Interviewer: The starting design is a nanobody against the ATP-dependent RNA helicase PRP5/DDX46/KHDC4 KH domain-containing protein.

The target sequence is: MGEHYEGELEINDFPLNARWKVTHKETLGPISEWTGAAITTRGQFFPSGKVPGPGDRKLYLFIQGPTEQSVNRAKAELKRVLEDITNPN

The nanobody sequence is: QVQLQESGGGLVQAGGSLRLSCAASGTIGIVLNMGWYRQAPGKERELVAGITRRGRTRYADSVKGRFTISRDNAKNTVYLQMNSLKPEDTAVYYCAVVILLDTPLGDQDFYWGQGTQVTVSS

Predicted starting complex, target first:
Amino acid sequence: MGEHYEGELEINDFPLNARWKVTHKETLGPISEWTGAAITTRGQFFPSGKVPGPGDRKLYLFIQGPTEQSVNRAKAELKRVLEDITNPN
Amino acid sequence: QVQLQESGGGLVQAGGSLRLSCAASGTIGIVLNMGWYRQAPGKERELVAGITRRGRTRYADSVKGRFTISRDNAKNTVYLQMNSLKPEDTAVYYCAVVILLDTPLGDQDFYWGQGTQVTVSS
């Protein structure tokens, strides 16, 4: 197996509609098709004021790909989607 | 489980041609992206060419006009036709794929092969 690159994007503290959008395959599929990176939802949602227990993590997207550029481009696209939903116009 | 088998590498004179193939086998879902990457000694791995499920292609500037990527969705195989080869194309060439998994969230996974050597002599 060869080397690969990984990245993470925490999404726990975004609004529900933003979290829903960026974990939906209609959003993730095109991003992966364009960037060549694979995107997986990991962790679990913790409401404001709640802290993850040992071994738990707040909701995040795990990104992996064959080059650093692939991962970074996927992360940038995901950030753009989150920003567009969170701060429309 | 997905396995990738690259083939078609070798030694070729400058100006020559090679055709690389990469077949994906195993428990394959939908293949979202297929691509070729290369790594020369002492250099970082770089994209050579990528192709989406719908056939949209992308190329590194250094290979545009000389290399052509294509895919056969029925065979889950991606090809790289390399023409007008130059010594600077010498590298290990890897194929990589992104698979859409059959999960409620539409999770994805990525796989890649062990590489095939391409050597272009002057």

How does it sit?

Designer: All structures and outcomes here are computed, with no binding measurements behind them. Numbering is sequential along each chain, rather than by an antibody scheme. CDR1 and CDR2 meet the target helix around Glu33 and Trp34. CDR3 runs along the target strand at Ala38 to Thr40, and framework residues cover the target's Pro66 and N-terminus.

Interviewer: Suppose L32P is introduced. What happens to binding?

Designer: It is predicted to weaken sharply, with no reliable pose. Leu32 in CDR1 only grazes the target's Gly29, Ser32 and Glu33, so proline may do its harm by constraining the loop's backbone.

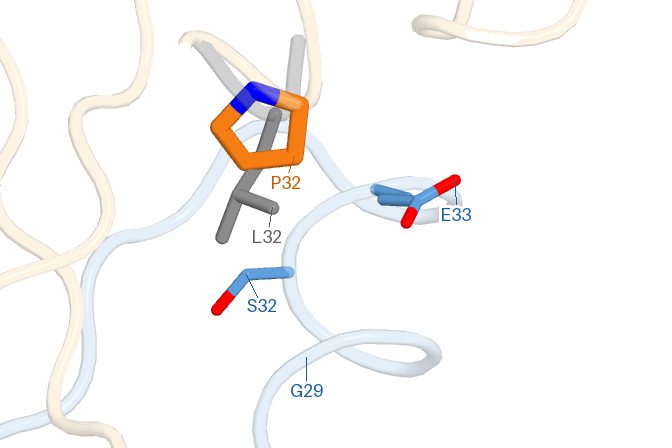
L32P overlaid on the earlier pose near target Gly29, Ser32 and Glu33, with the old side chain gray, the new orange and the target blue. Only one of the repeated predictions is pictured each time, with dashes for its possible hydrogen bonds; the text goes by what most predictions agree on, which may be fewer bonds.

Interviewer: Would L32T+R58W be a step backward?

Designer: Yes, a large predicted one, leaving placement uncertain. Arg58 in CDR2 rests against target Trp34 and hydrogen-bonds to its backbone. Tryptophan would remove a like charge near target Arg73 but might not preserve that bond. Either mutation could be responsible.

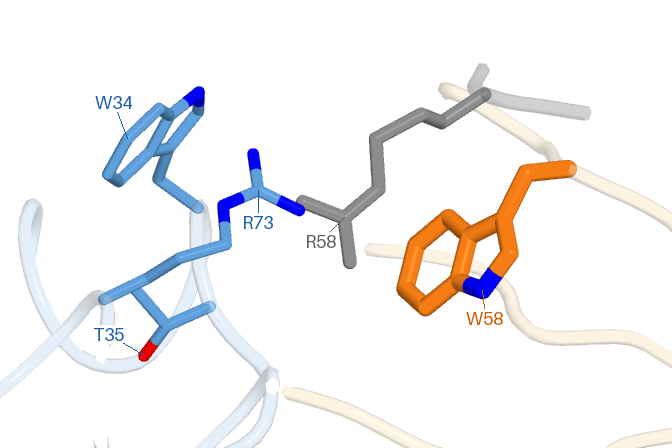
R58W beside target Trp34 and Arg73.

Interviewer: Does D109I bind less well than the parent sequence?

Designer: Far less well in the prediction, with no settled pose. Asp109 in CDR3 hydrogen-bonds to target Gln64, which isoleucine's side chain cannot do. The position may need polarity.

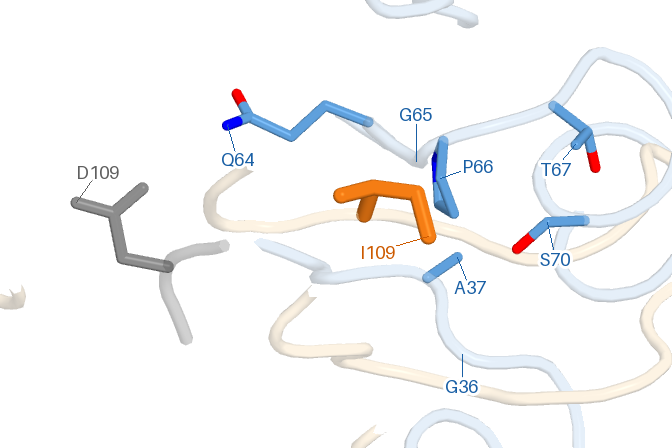
D109I overlaid on the earlier pose near target Gln64.

Interviewer: Is the effect of R58M+V98F positive, negative or null?

Designer: Strongly negative, as modelled, and the candidate has no dependable placement. Methionine lacks Arg58's hydrogen-bonding group, while phenylalanine may crowd the spot where the binder's Val98 meets target Gly36 to Ala38. Neither is isolated.

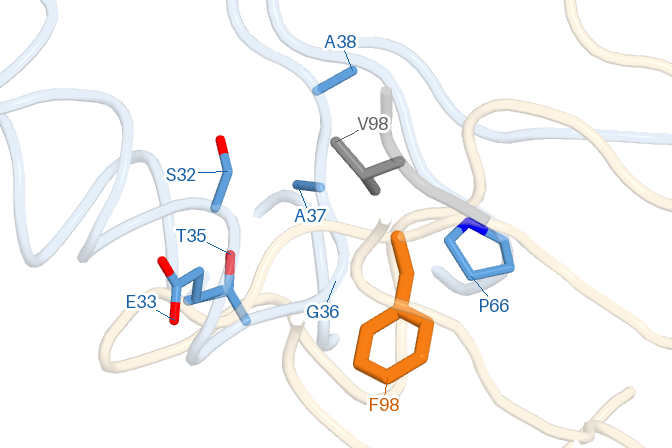
V98F overlaid on the earlier pose near target Gly36, Ala37 and Ala38.

Interviewer: How does binding shift, if at all, with T52N+F110R?

Designer: The prediction shifts far downward, without a clear pose. The binder's Thr52 touches target Glu33, and its Phe110 covers target His4 and Gln64 to Pro66. Arginine might put a charge where nonpolar packing is needed.

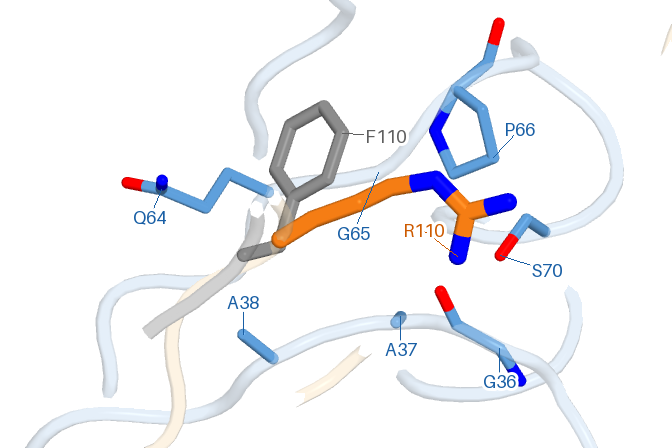
F110R overlaid on the earlier pose near target Gln64, Gly65 and Pro66.

Interviewer: Tell me if L105W+D107L compromises binding.

Designer: Yes, severely in the prediction; no credible pose emerges. In CDR3, Leu105 touches target Thr41, while Asp107 meets target Thr40 and hydrogen-bonds to Thr41's backbone. Added bulk or lost polarity could explain it.

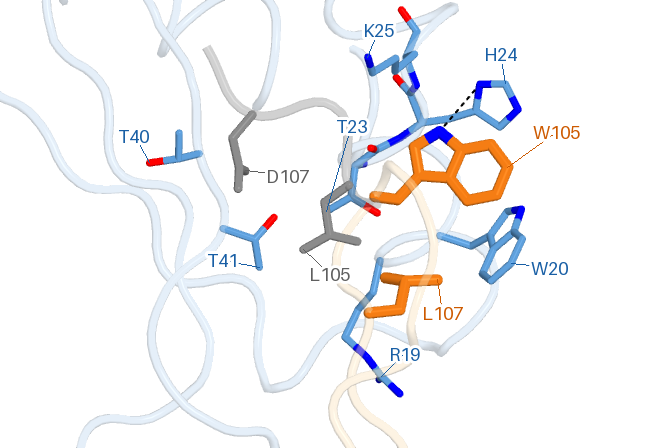
L105W+D107L near target Thr40 and Thr41.

Interviewer: What would happen with L105T+Q108V?

Designer: Binding would probably weaken greatly, with the pose left unresolved. The binder's Gln108 hydrogen-bonds to target Ser32 and the backbones of Leu28 and Ile39. Valine's side chain makes no such bonds, though the change at 105 may also contribute.

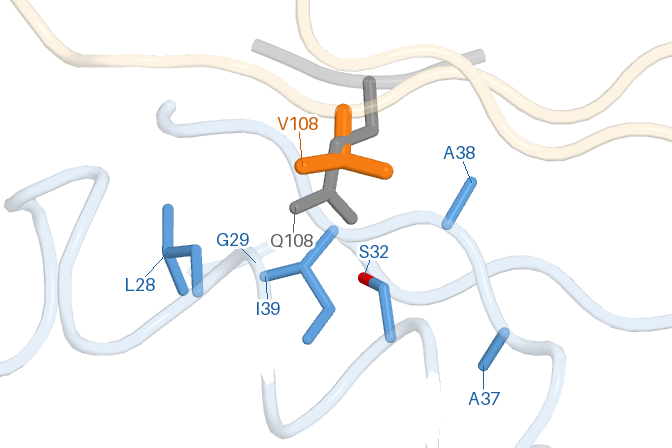
Q108V among target Leu28, Ser32 and Ile39.

Interviewer: Is T52N+D109E a step backward?

Designer: More like standing still, by prediction. The binder's Asn52 still touches target Glu33, but its Glu109 loses the bond to target Gln64. A new salt bridge from binder Arg53 to target Glu33 may offset this and lost packing at target Trp34, Thr40 and Thr41. Tolerance of Asn52 here casts suspicion on F110R earlier.

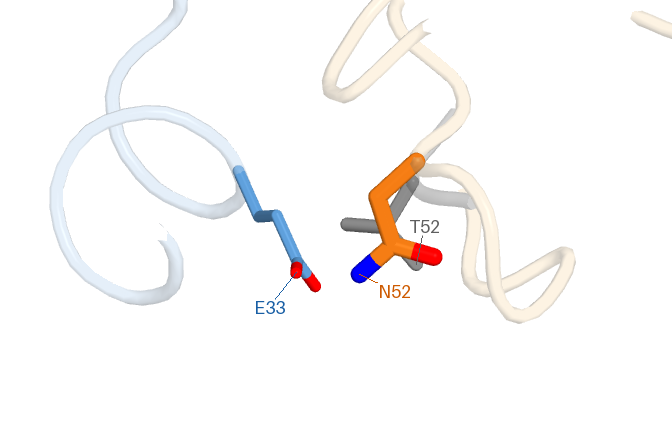
T52N beside target Glu33.

Interviewer: Does D107H+F110I bind less well than the parent sequence?

Designer: Much less well, as computed, with no trustworthy placement. Histidine replaces the binder's acid beside target Thr40, and isoleucine, branched near the backbone, may fit poorly over target Gln64 to Pro66. Their effects cannot be separated.

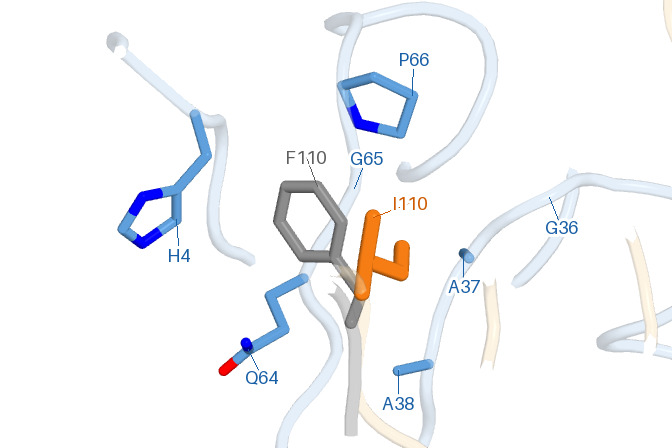
F110I overlaid on the earlier pose near target His4, Gln64 and Pro66.

Interviewer: Is the effect of Q108T positive, negative or null?

Designer: Positive in the prediction, so it enters the parent sequence. Threonine gives up glutamine's reach to target Leu28 but keeps hydrogen bonds to target Ser32 and the Ile39 backbone, and now nestles against Ser32. The binder's Leu32 and Arg53 also gain helix contacts, suggesting that a shorter polar side chain allows a closer fit.

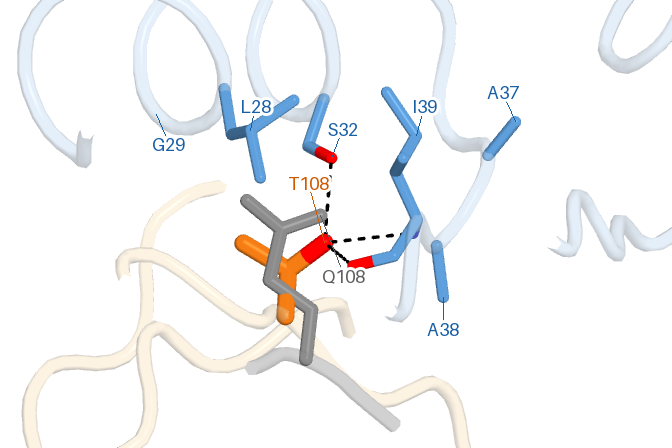
Q108T between target Ser32 and Ile39.

Interviewer: How does binding shift with D107E+D109Q?

Designer: Upward, as modelled, and both mutations carry forward. The binder's Glu107 stays against target Thr40 without the bond to Thr41. Position 109, already making little contact in this parent sequence, only brushes the target as glutamine. A like-charge approach between binder Glu44 and target Glu68 disappears, but the contacts don't clearly explain the gain.

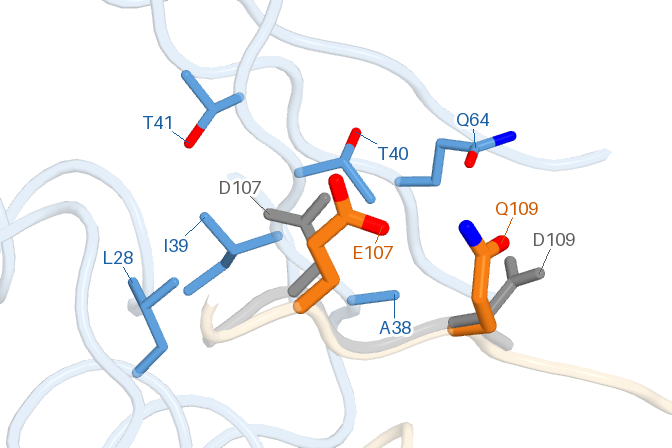
D107E+D109Q near target Ala38, Thr40 and Gln64.

Interviewer: Tell me if R54E compromises binding.

Designer: No, predicted binding is intact but no better, so the parent sequence stays. Arg54 in CDR2 hardly reaches target Glu33. Glutamate brings a like charge nearby, apparently tolerable at the interface's edge.

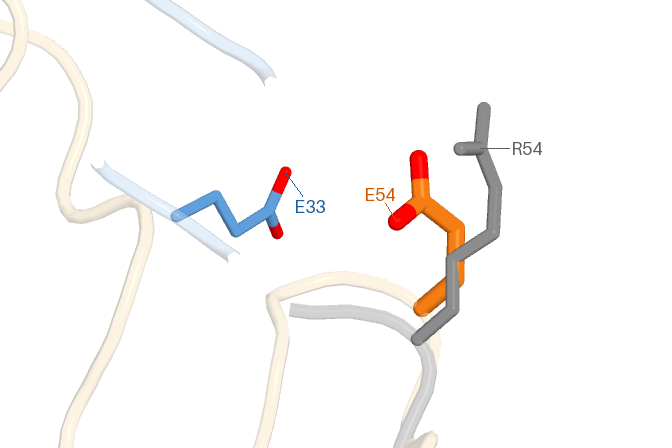
R54E near target Glu33.

Interviewer: Suppose N33D is introduced. What happens?

Designer: Binding likely falls steeply, and no convincing pose remains. The binder's Asn33 lies against target Glu33 and Gly36, hydrogen-bonding to Glu33's backbone. Aspartate has a similar shape but lacks the amide donor and adds a negative charge, probably costly this close to an acid.

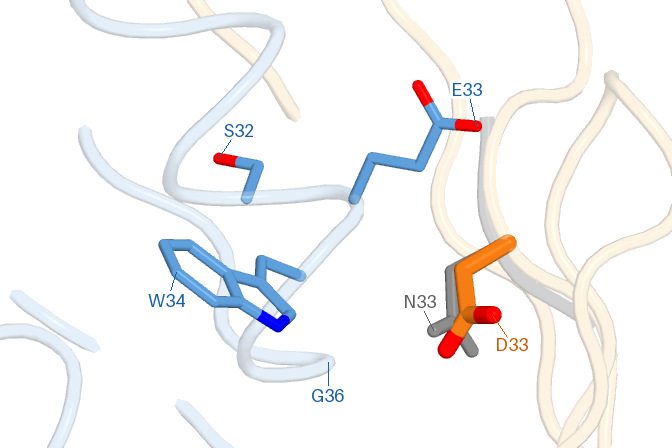
N33D beside target Glu33 and Gly36.

Interviewer: Would G106N+T108V be a step backward?

Designer: Yes, a large one in the prediction, with placement uncertain. The binder's Gly106 makes a backbone hydrogen bond with target Thr23, which a side chain might disturb. Valine mimics Thr108's shape but lacks the hydroxyl that bonds to target Ser32. Either could matter.

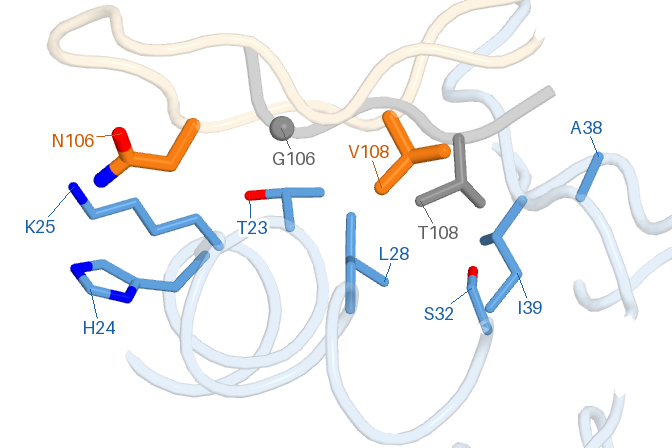
G106N+T108V near target Thr23, Ser32 and Ile39.

Interviewer: Does L32M+G106S bind less well than the parent sequence?

Designer: Yes, it is expected to. The binder's Met32 keeps leucine's contacts with target Gly29 and Glu33. Its Ser106 touches target Lys25 but loses the backbone bond to target Thr23, hinting that glycine's flexibility matters, though methionine isn't cleared.

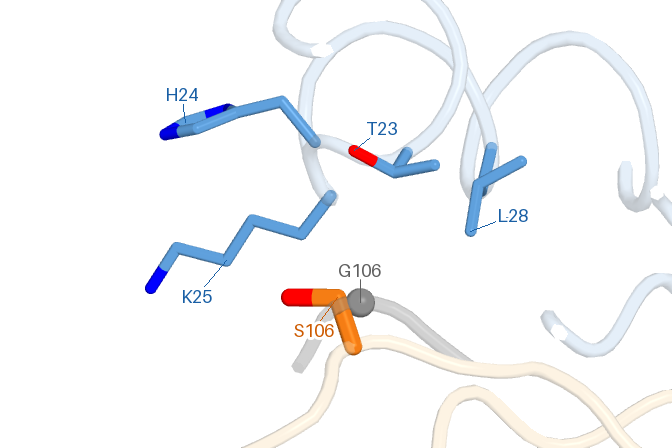
G106S near target Thr23 and Lys25.

Interviewer: Is the effect of T108S positive, negative or null?

Designer: Negative, as computed. Serine preserves the hydrogen bonds to target Ser32 and Ile39, but its packing moves from Ser32 to target Ala38. Threonine's methyl group probably helps fill the space.

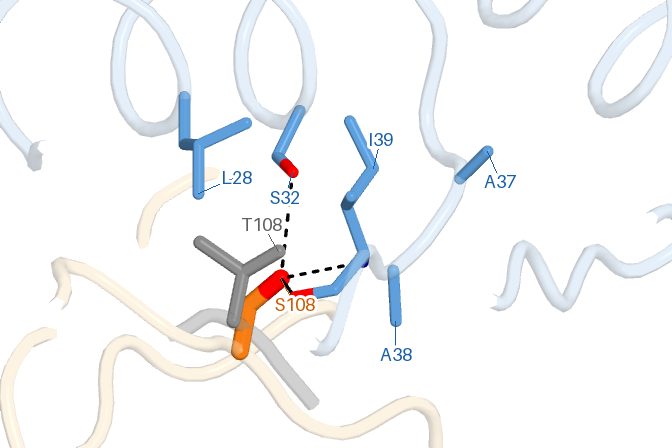
T108S among target Ser32, Ala38 and Ile39.

Interviewer: How does binding shift with R54L+T108A?

Designer: Far downward, by prediction. The binder's Leu54 makes no lasting contact. Its Ala108 touches target Ala38 but loses the bonds to target Ser32 and Ile39, and binder Gly106 releases target Thr23. Since position 54 tolerates glutamate, alanine is the likelier cause.

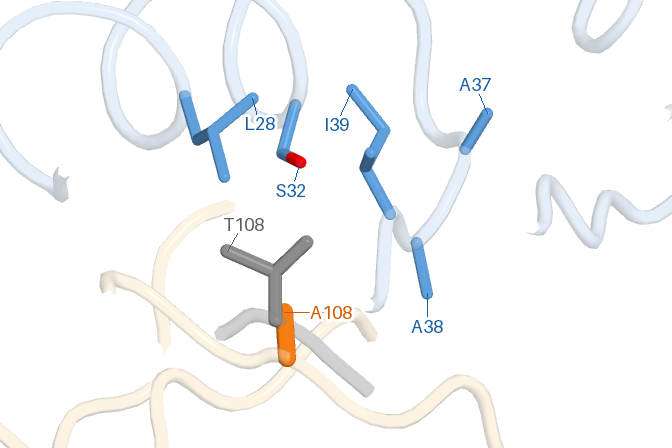
T108A among target Ser32, Ala38 and Ile39.

Interviewer: Tell me if E107L compromises binding.

Designer: Yes, predicted binding worsens. Leucine rests against target Thr40 just as glutamate does, so the contacts don't explain it. The position may prefer a charged or polar side chain.

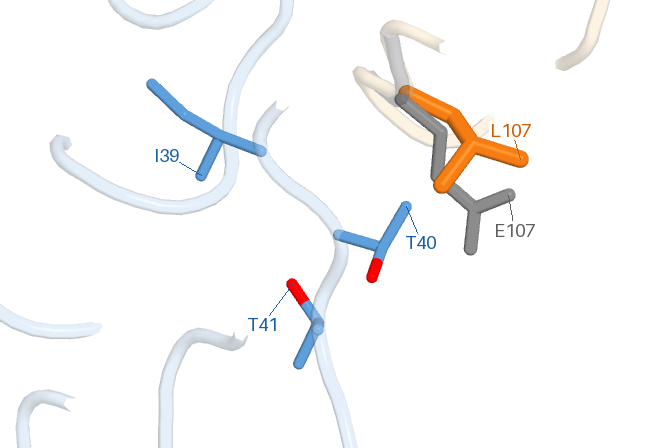
E107L beside target Thr40.

Interviewer: Suppose L105P+F110L is introduced. What happens?

Designer: Binding would likely improve, and both mutations are kept. The binder's Leu105 has no stable contact in the parent sequence, whereas proline meets target Thr23 and His24 and may stiffen CDR3. Its Leu110 lets go of target His4 but still covers Gln64 to Pro66. Framework Arg45 and Tyr94 gain packing at the target's N-terminus. Neither mutation alone can be credited.

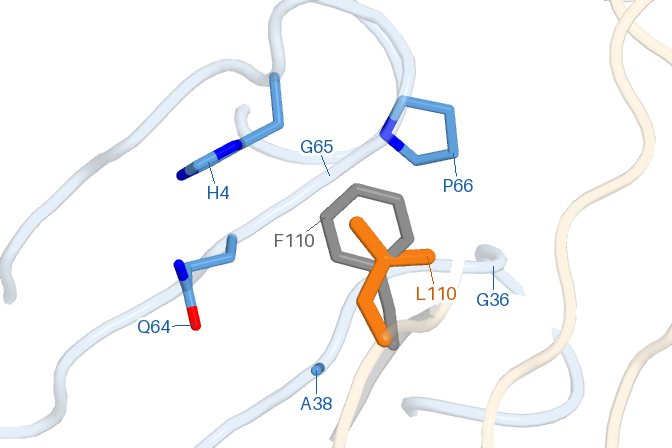
F110L near target His4, Gln64, Gly65 and Pro66.

Interviewer: Which design is best overall?

Designer: The one with L105P+D107E+Q108T+D109Q+F110L, all in CDR3. It is predicted to bind far better than the start, with moderate confidence in the interface.

Its sequence is: QVQLQESGGGLVQAGGSLRLSCAASGTIGIVLNMGWYRQAPGKERELVAGITRRGRTRYADSVKGRFTISRDNAKNTVYLQMNSLKPEDTAVYYCAVVILLDTPPGETQLYWGQGTQVTVSS

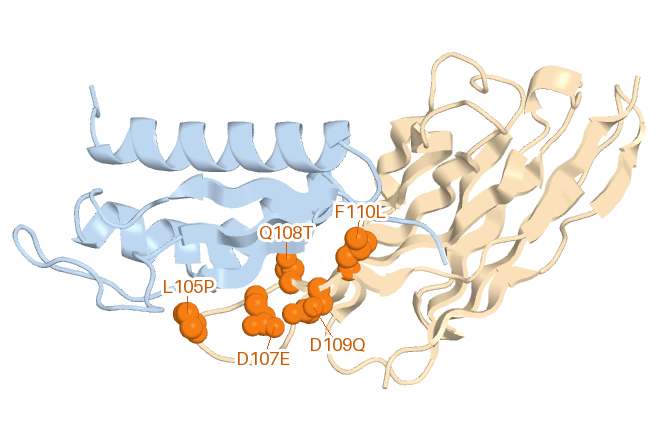
The final complex, with the target pale blue, the binder pale orange and side chains differing from the start as orange spheres.

Interviewer: What does this target want from a binder?

Designer: The predictions favor a compact hydrogen-bonding side chain at binder position 108, between target Ser32 and Ile39, with threonine ahead of glutamine and serine. They favor neutral Asn33 against target Glu33, an acid at binder 107 beside target Thr40, and a polar residue at binder 109. Less certainly, since the evidence comes from paired mutations, they favor Pro105 and Gly106 by target Thr23, a modest Val98 at target Gly36, Arg58 on target Trp34, and leucine or phenylalanine at 110 over target Gln64 to Pro66.

In the binder, they argue against proline at 32, aspartate at 33, leucine at 107 and isoleucine at 109. Every candidate with a nonpolar residue at 108 also fares far worse in prediction, so added hydrophobicity looks like a poor substitute for the hydrogen bonds to this helix and strand.